# Side-chain changes in a minibinder against poxvirus interleukin-18-binding protein

The starting design was a 70-residue minibinder that laid two helices against interleukin-18-binding protein from Chordopoxvirinae.

Target sequence: MRILFLIAFMYGCVHPYVNADEIKCPNLNIVTSSGEFRCTGCVKFMPNFSYMYWLAKDMRSDEDAKFIEHLGEGIKEDETVSTIDGRIVTLQKVLHVTDTNKFDNYRFTCVLTTIDGVSKKNIWLK

Starting binder: NARERLRANLRESIRALRAVARLKTRFYEGELRKNAGDRAKRAEIRAKKKTSVGAHEAVIKELVALLRAV

Predicted starting complex, target first:
């Protein structure tokens, strides 16, 4: 116990680049606001190697999920916005669902690909 | 080990983006066929394809280069 504590203390204090309270990238998070779904993702390193996009699946159809740019009117996907916050890059991508009747039974998925693999999060209008 | 995990994660991301690029390409090629003879619409479709698919291909290229270096 005491030896492990001293070791963690030394590593945390002596090697700043190996920060003991290193910034963790939280999982994908979706915040809803007045017809918008804002997906927020996080990339620690090599942000040029990441890509974020939305998918939409009509849950009443046998068809696979579609890209937002292929769905026509009533839905729009913004460009990805990236911001630097210390040693991390926050990626945000907003989905606008303006025709809530048309997309009533859809499941929307935010996808983030990075050097760490693929992360996904689903959301519904209800 | 950590190197093997990184390589596996890179392959997963490359595979996913290649699938996306392939599906988008098929969609835009279908749109071009639907609009044979409409010069203005075909130009618009090609521009959309270049932008949409090109973004994925650029990231794929970077990920592949990283995989080769690891």
């Amino acid at each position: 116990m005491r030896i492990l504590f001293l070791i963690a203390f030394m590593y945390g204090c002596v090697h700043p680049y190996v920060n003991a309270d290193e910034i963790k990238c939280p999982n994908l998070n979706i915040v809803t606001s007045s017809g918008e779904f804002r997906c927020t993702g996080c990339v620690k390193f090599m942000p040029n190697f990441s890509y974020m996009y939305w998918l939409a699946k009509d849950m009443r159809s046998d068809e696979d999920a579609k890209f937002i740019e292929h769905l026509g009117e009533g839905i729009k996907e913004d460009e990805t916005v990236s911001t630097i916050d210390g040693r991390i890059v926050t990626l945000q991508k907003v989905l606008h669902v303006t025709d809530t009747n048309k997309f009533d039974n859809y499941r929307f998925t935010c996808v983030l690909t990075t050097i760490d693999g693929v992360s996904k999060k689903n959301i519904w209008l209800k | 080990n950590a190197r093997e995990r990184l390589r596996a994660n890179l392959r997963e991301s490359i595979r996913a983006l290649r699938a996306v690029a392939r599906l988008k390409t098929r969609f835009y090629e279908g749109e071009l066929r639907k609009n044979a003879g409409d010069r203005a619409k075909r130009a618009e479709i090609r521009a959309k394809k270049k932008t949409s698919v090109g973004a994925h291909e650029a990231v794929i290229k970077e990920l592949v280069a990283l995989l080769r270096a690891v």

Helix 1 ran from the target's loop around Ile115, across Tyr51, Tyr53 and Phe67, to Glu69 and His70. Helix 2 returned alongside it, over the target's Tyr51 and Phe49. All structures and outcomes here were computed from models of the interface, and none was measured.

## The Phe49 loop and the ends of the site

The first change, Glu62Gly, removed a helix 2 glutamate that rested against the target's Phe49. The result was a far better predicted binder and became the current lead. Gly62 only grazed Phe49, while the binder's Tyr28 gained a hydrogen bond to the target's His70. Holding a carboxylate against an aromatic ring, partly away from water, may have cost more than the contact was worth.

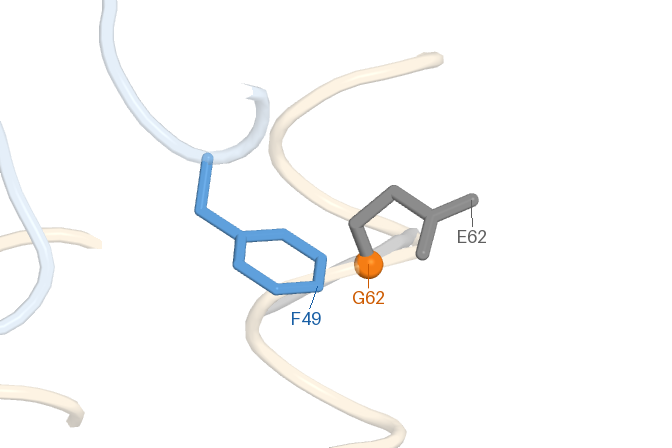
Glu62Gly beside target Phe49, with the old binder overlaid on the new pose, the old side chain gray, the new residue orange and the target blue. Throughout, dashed lines are the polar contacts of just the one model drawn; only those that persist from model to model count as bonds in the text.

Glu12Ile/Phe27Ser replaced binder residues lying against the target's Val118 and His70, respectively. The pair was predicted to destabilize the complex and was dropped. Ile12 found no lasting partner, and although Ser27 still touched His70, the binder's Tyr28 lost its hydrogen bond there. Reduced packing at either end could have been responsible.

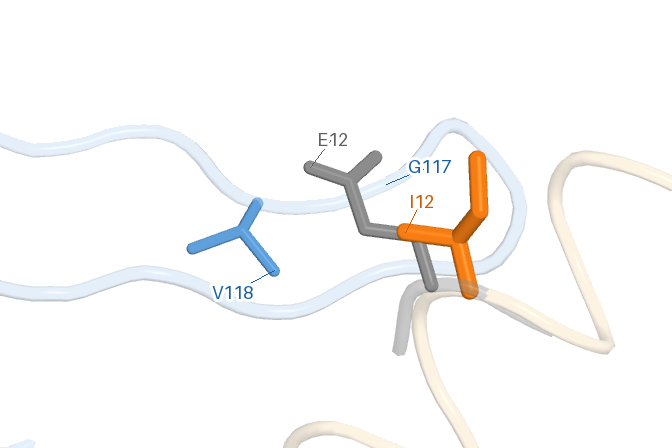
Glu12Ile near target Gly117 and Val118.

Phe27Met/Leu63Gly changed the ring beside the target's His70 and a leucine covering its Phe49 and Ile115. Predicted binding was about the same, so the lead stayed. Met27 reached the target's Lys66 and Phe67 as well as His70. Gly63 hardly met Phe49, but the binder's Leu10, Ser13 and Ile14 now did. These gains may have offset the losses, which included binder Glu12 against Val118 and the Tyr28 bond to His70.

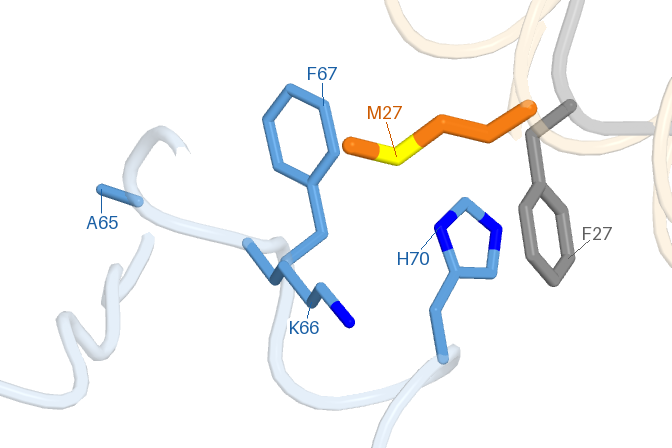
Phe27Met among target Ala65, Lys66, Phe67 and His70.

## Helix 1 over Phe67 and Glu69

In Asn9Glu/Val20Ile, the original asparagine had touched the target's Asp116, and the valine had sat against its Tyr53 and Phe67. This was a far poorer predicted binder and was discarded. It could not be placed reliably on the target. Repulsion between Glu9 and Asp116 was one plausible cause, and crowding by the larger Ile20 another.

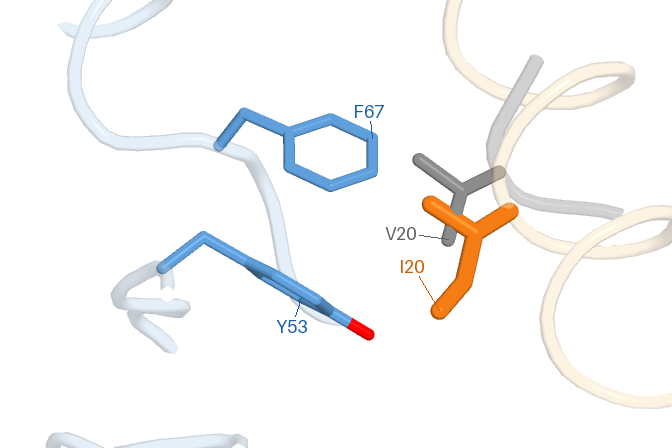
Val20Ile beside target Tyr53 and Phe67.

Lys24Leu replaced a lysine that lay along the target's Phe67 and formed a salt bridge with its Glu69. The change was predicted to destabilize the complex severely and was not kept. No dependable binding arrangement emerged. Lysine probably suited this spot by offering both a hydrocarbon stem to the ring and a positive tip to the acid, whereas leucine is branched and uncharged.

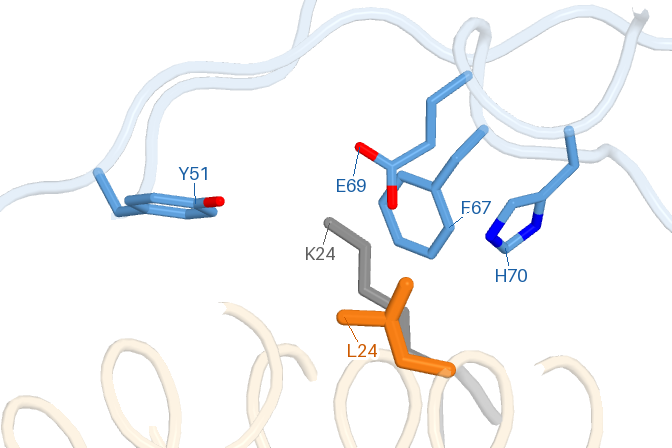
Lys24Leu with target Tyr51, Phe67, Glu69 and His70.

Tyr28Thr shortened the residue that hydrogen-bonded to the target's Glu69 and His70 in the current lead. It gave a poorer predicted binder, so tyrosine stayed. Thr28 made no persistent contact, presumably because its hydroxyl sat too close to the backbone to span the gap.

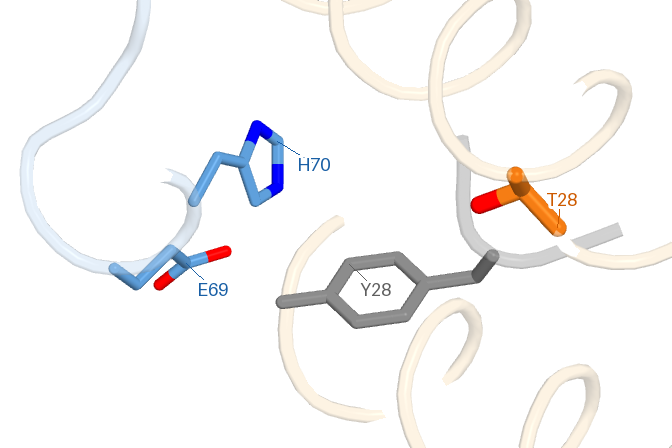
Tyr28Thr facing target Glu69 and His70.

## Helix 2 and the rim of the interface

Leu63Ile rearranged the side chain that touched the target's Phe49 and Ile115. It was predicted to destabilize the complex, and leucine was retained. Ile63 kept Phe49 but lost Ile115. Since glycine had been tolerated here alongside Phe27Met, awkward branching near the helix backbone may have mattered more than the missing contact.

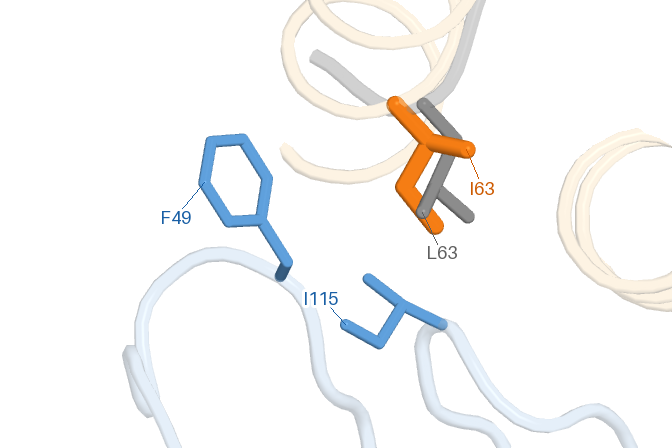
Leu63Ile near target Phe49 and Ile115.

Glu29Arg reversed the charge of a helix 1 residue with no regular partner on the target. Predicted stability was essentially unchanged, and the lead stood. Arginine made no lasting contact either, suggesting that the position lay outside the interface.

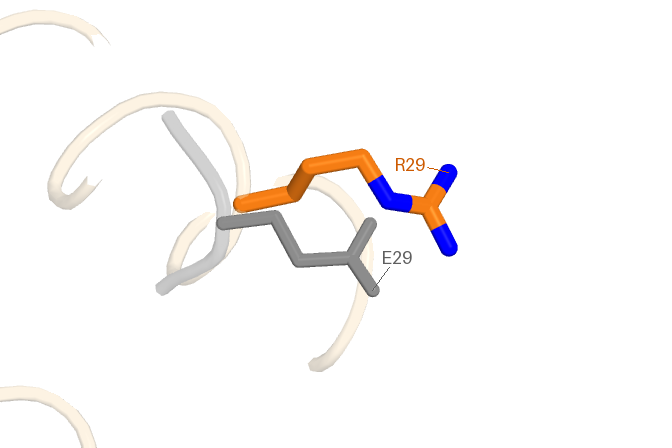
Glu29Arg, with no target residue close enough to draw.

Phe27Trp/Thr51Lys enlarged the ring against the target's His70 and replaced a helix 2 threonine that had not engaged the target. This design was a better predicted binder, and both changes joined Glu62Gly in the current lead. Trp27 stayed on His70 and Lys51 formed a salt bridge with the target's Glu79, although the binder's Tyr28 lost its bond to His70. The new charge pair, the broader ring or both may have helped; neither change was tried alone.

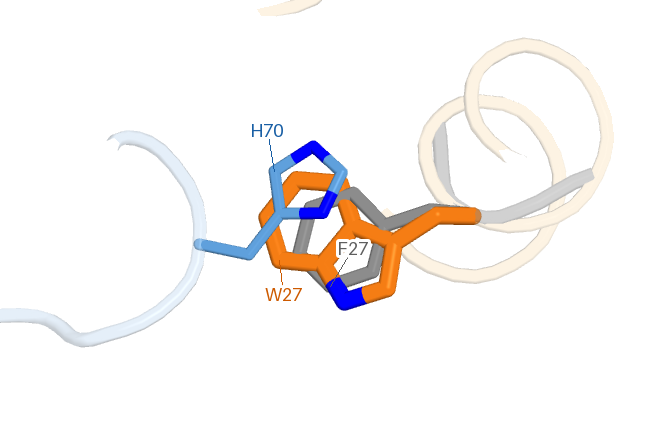
Phe27Trp against target His70, with the old binder overlaid on the new pose.

Val59Phe put a large ring where valine had nestled against the target's Phe49, Ser50 and Tyr51. The change was predicted to destabilize the complex strongly and was dropped. Phe59 held only Tyr51. The binder's His56 gained a hydrogen bond to Tyr51 and its Leu66 reached target Met46, but its Ala55 left Tyr51 and the Lys51 salt bridge disappeared. The extra bulk probably displaced helix 2.

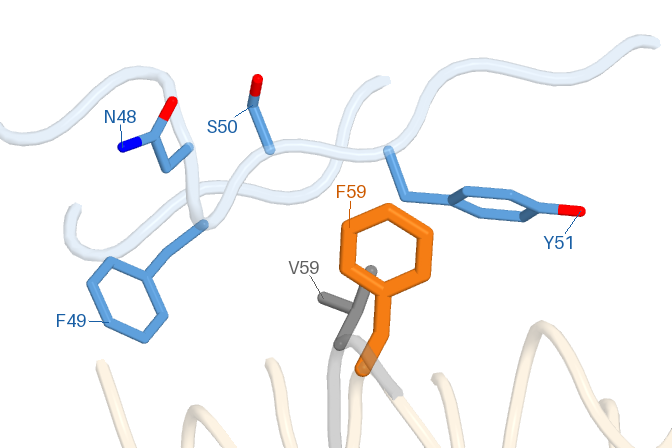
Val59Phe beside target Asn48, Phe49, Ser50 and Tyr51.

## The N-terminal part of helix 1

Leu10Ile altered a side chain resting on the target's Ile115. The design was an equally good predicted binder, more or less, and was not adopted. Ile10 kept that contact, while the binder's Leu6 met Ile115 and its Leu66 met Phe49. Either aliphatic shape apparently served here.

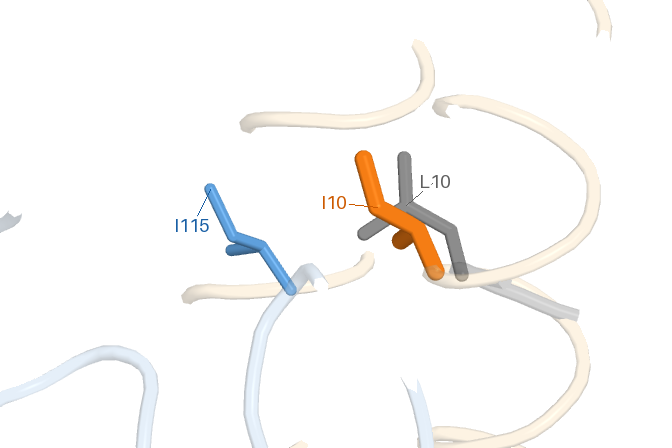
Leu10Ile against target Ile115.

Ala2Ser added a hydroxyl near the binder's N terminus, where alanine had no sustained contact. It left predicted stability about level, and alanine stayed. Serine also remained unengaged, which likely explained the indifference.

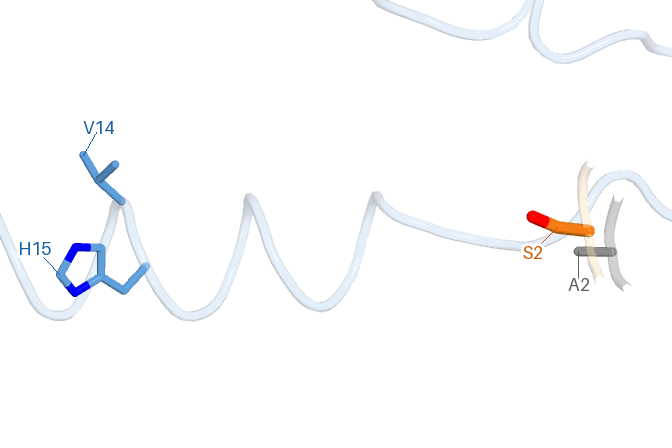
Ala2Ser with target Val14 and His15.

## Around Tyr51 and the Glu69–His70 helix

His56Val exchanged a polar ring lying on the target's Tyr51 for a compact hydrophobic group. It was predicted to stabilize the complex and entered the current lead. Val56 still touched Tyr51, the binder's Ala55 no longer did, and its Leu23 picked up the target's Phe67. Valine may have fitted the aromatic surface without the cost of burying histidine's nitrogens.

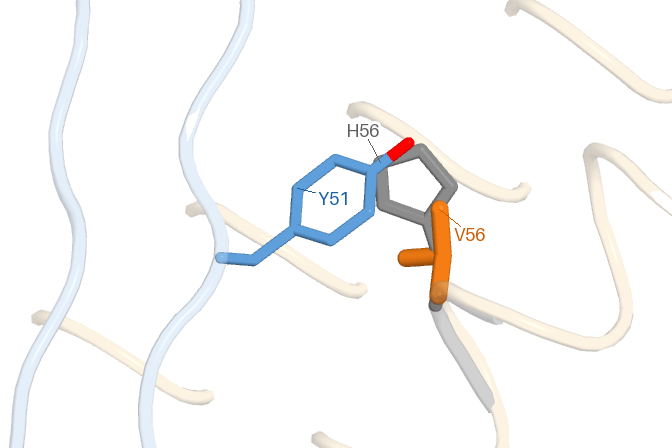
His56Val against target Tyr51.

Glu12Leu/Lys24Met removed the glutamate beside the target's Val118 and the lysine that engaged its Phe67 and Glu69. The design was a far poorer predicted binder and went no further. Its position on the target was too uncertain to assign contacts. Methionine resembles lysine in length but cannot form a salt bridge, so the result echoed Lys24Leu, though Leu12 may have contributed.

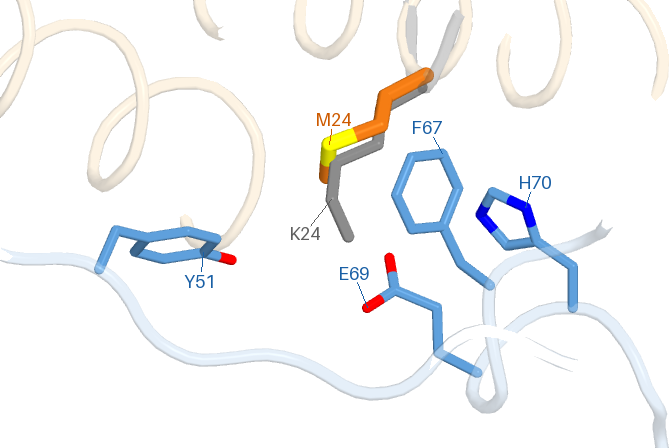
Lys24Met overlaid on the earlier design's pose, near target Tyr51, Phe67, Glu69 and His70.

Val59Gln placed a polar side chain in valine's seat on the target's Phe49, Ser50 and Tyr51. Predicted binding hardly moved, and valine remained. Gln59 lay on Tyr51 and hydrogen-bonded to the target backbone at Asn48 and Ser50, while the binder's Glu12 bonded to the backbone of Val118. The new bonds perhaps only repaid the cost of stripping water from the amide and leaving Phe49.

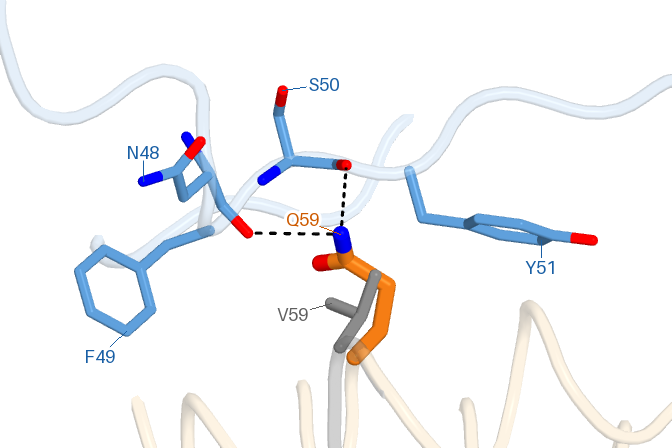
Val59Gln with target Asn48, Phe49, Ser50 and Tyr51.

Val59Ile added one carbon to that same valine against the target's Phe49, Ser50 and Tyr51. This was a comparable predicted binder and did not replace the lead. Ile59 touched both rings but not Ser50, and the binder's Leu66 reached target Met46. The site seemed to accept modest growth without rewarding it.

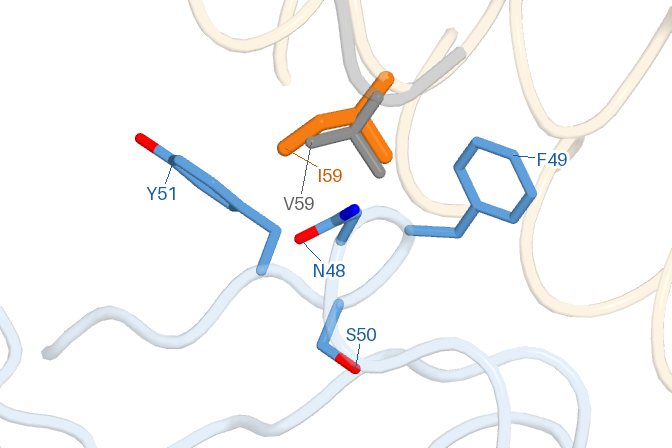
Val59Ile with target Asn48, Phe49, Ser50 and Tyr51.

Trp27Tyr swapped the aromatic ring lying against the target's His70. It was predicted neither to stabilize nor to destabilize the complex appreciably, so tryptophan was kept. Tyr27 preserved the contact, suggesting that the exact ring mattered little.

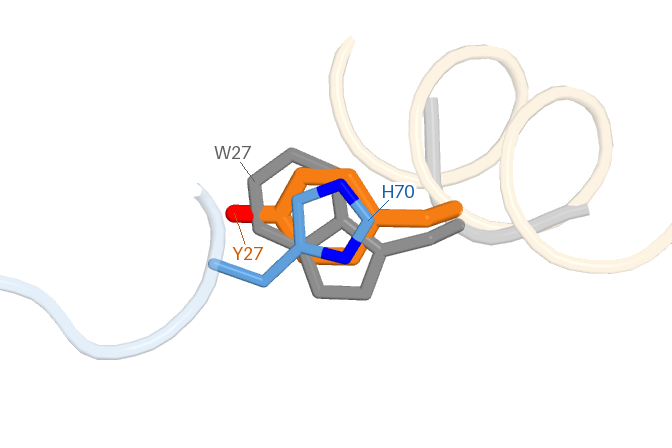
Trp27Tyr against target His70.

## The whole interface

The best design carried Phe27Trp/Thr51Lys/His56Val/Glu62Gly. It was a far better predicted binder than the start, with a confidently modelled interface.

Final binder: NARERLRANLRESIRALRAVARLKTRWYEGELRKNAGDRAKRAEIRAKKKKSVGAVEAVIKGLVALLRAV

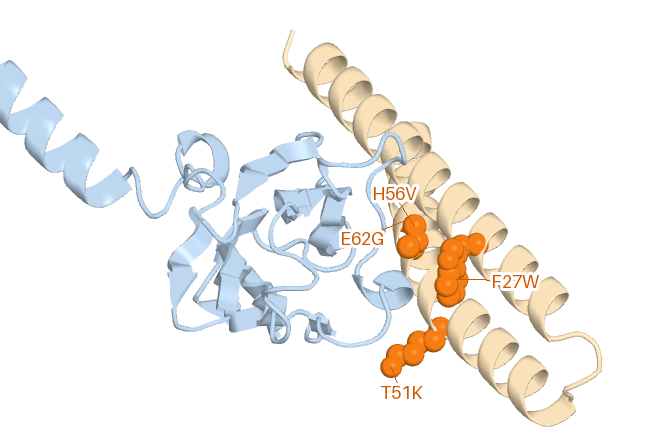
The final complex, with the target pale blue, the binder pale orange and side chains that differ from the start as orange spheres.

On helix 1, the predictions favored Lys24 and Tyr28, both long enough to bring polar tips to the target's Glu69, and a large residue such as tryptophan or tyrosine at position 27 against His70. The binder's Leu10, Leu17, Val20 and Leu23 supplied hydrophobic packing and Ser13 bonded to the target backbone, though of these only Leu10 was varied alone.

On helix 2, they favored compact hydrophobic residues at 56 and 59 over the target's Tyr51, with glutamine also tolerated at 59. Near the target's Phe49, glycine was preferred to glutamate at 62 and leucine to isoleucine at 63. The binder's Ser52 bonded to Glu69, and Lys51, favored together with Trp27, paired with Glu79. The changes to avoid were an uncharged hydrophobic residue at 24, a short side chain at 28, a bulky ring at 59, and the combinations Asn9Glu/Val20Ile and Glu12Ile/Phe27Ser.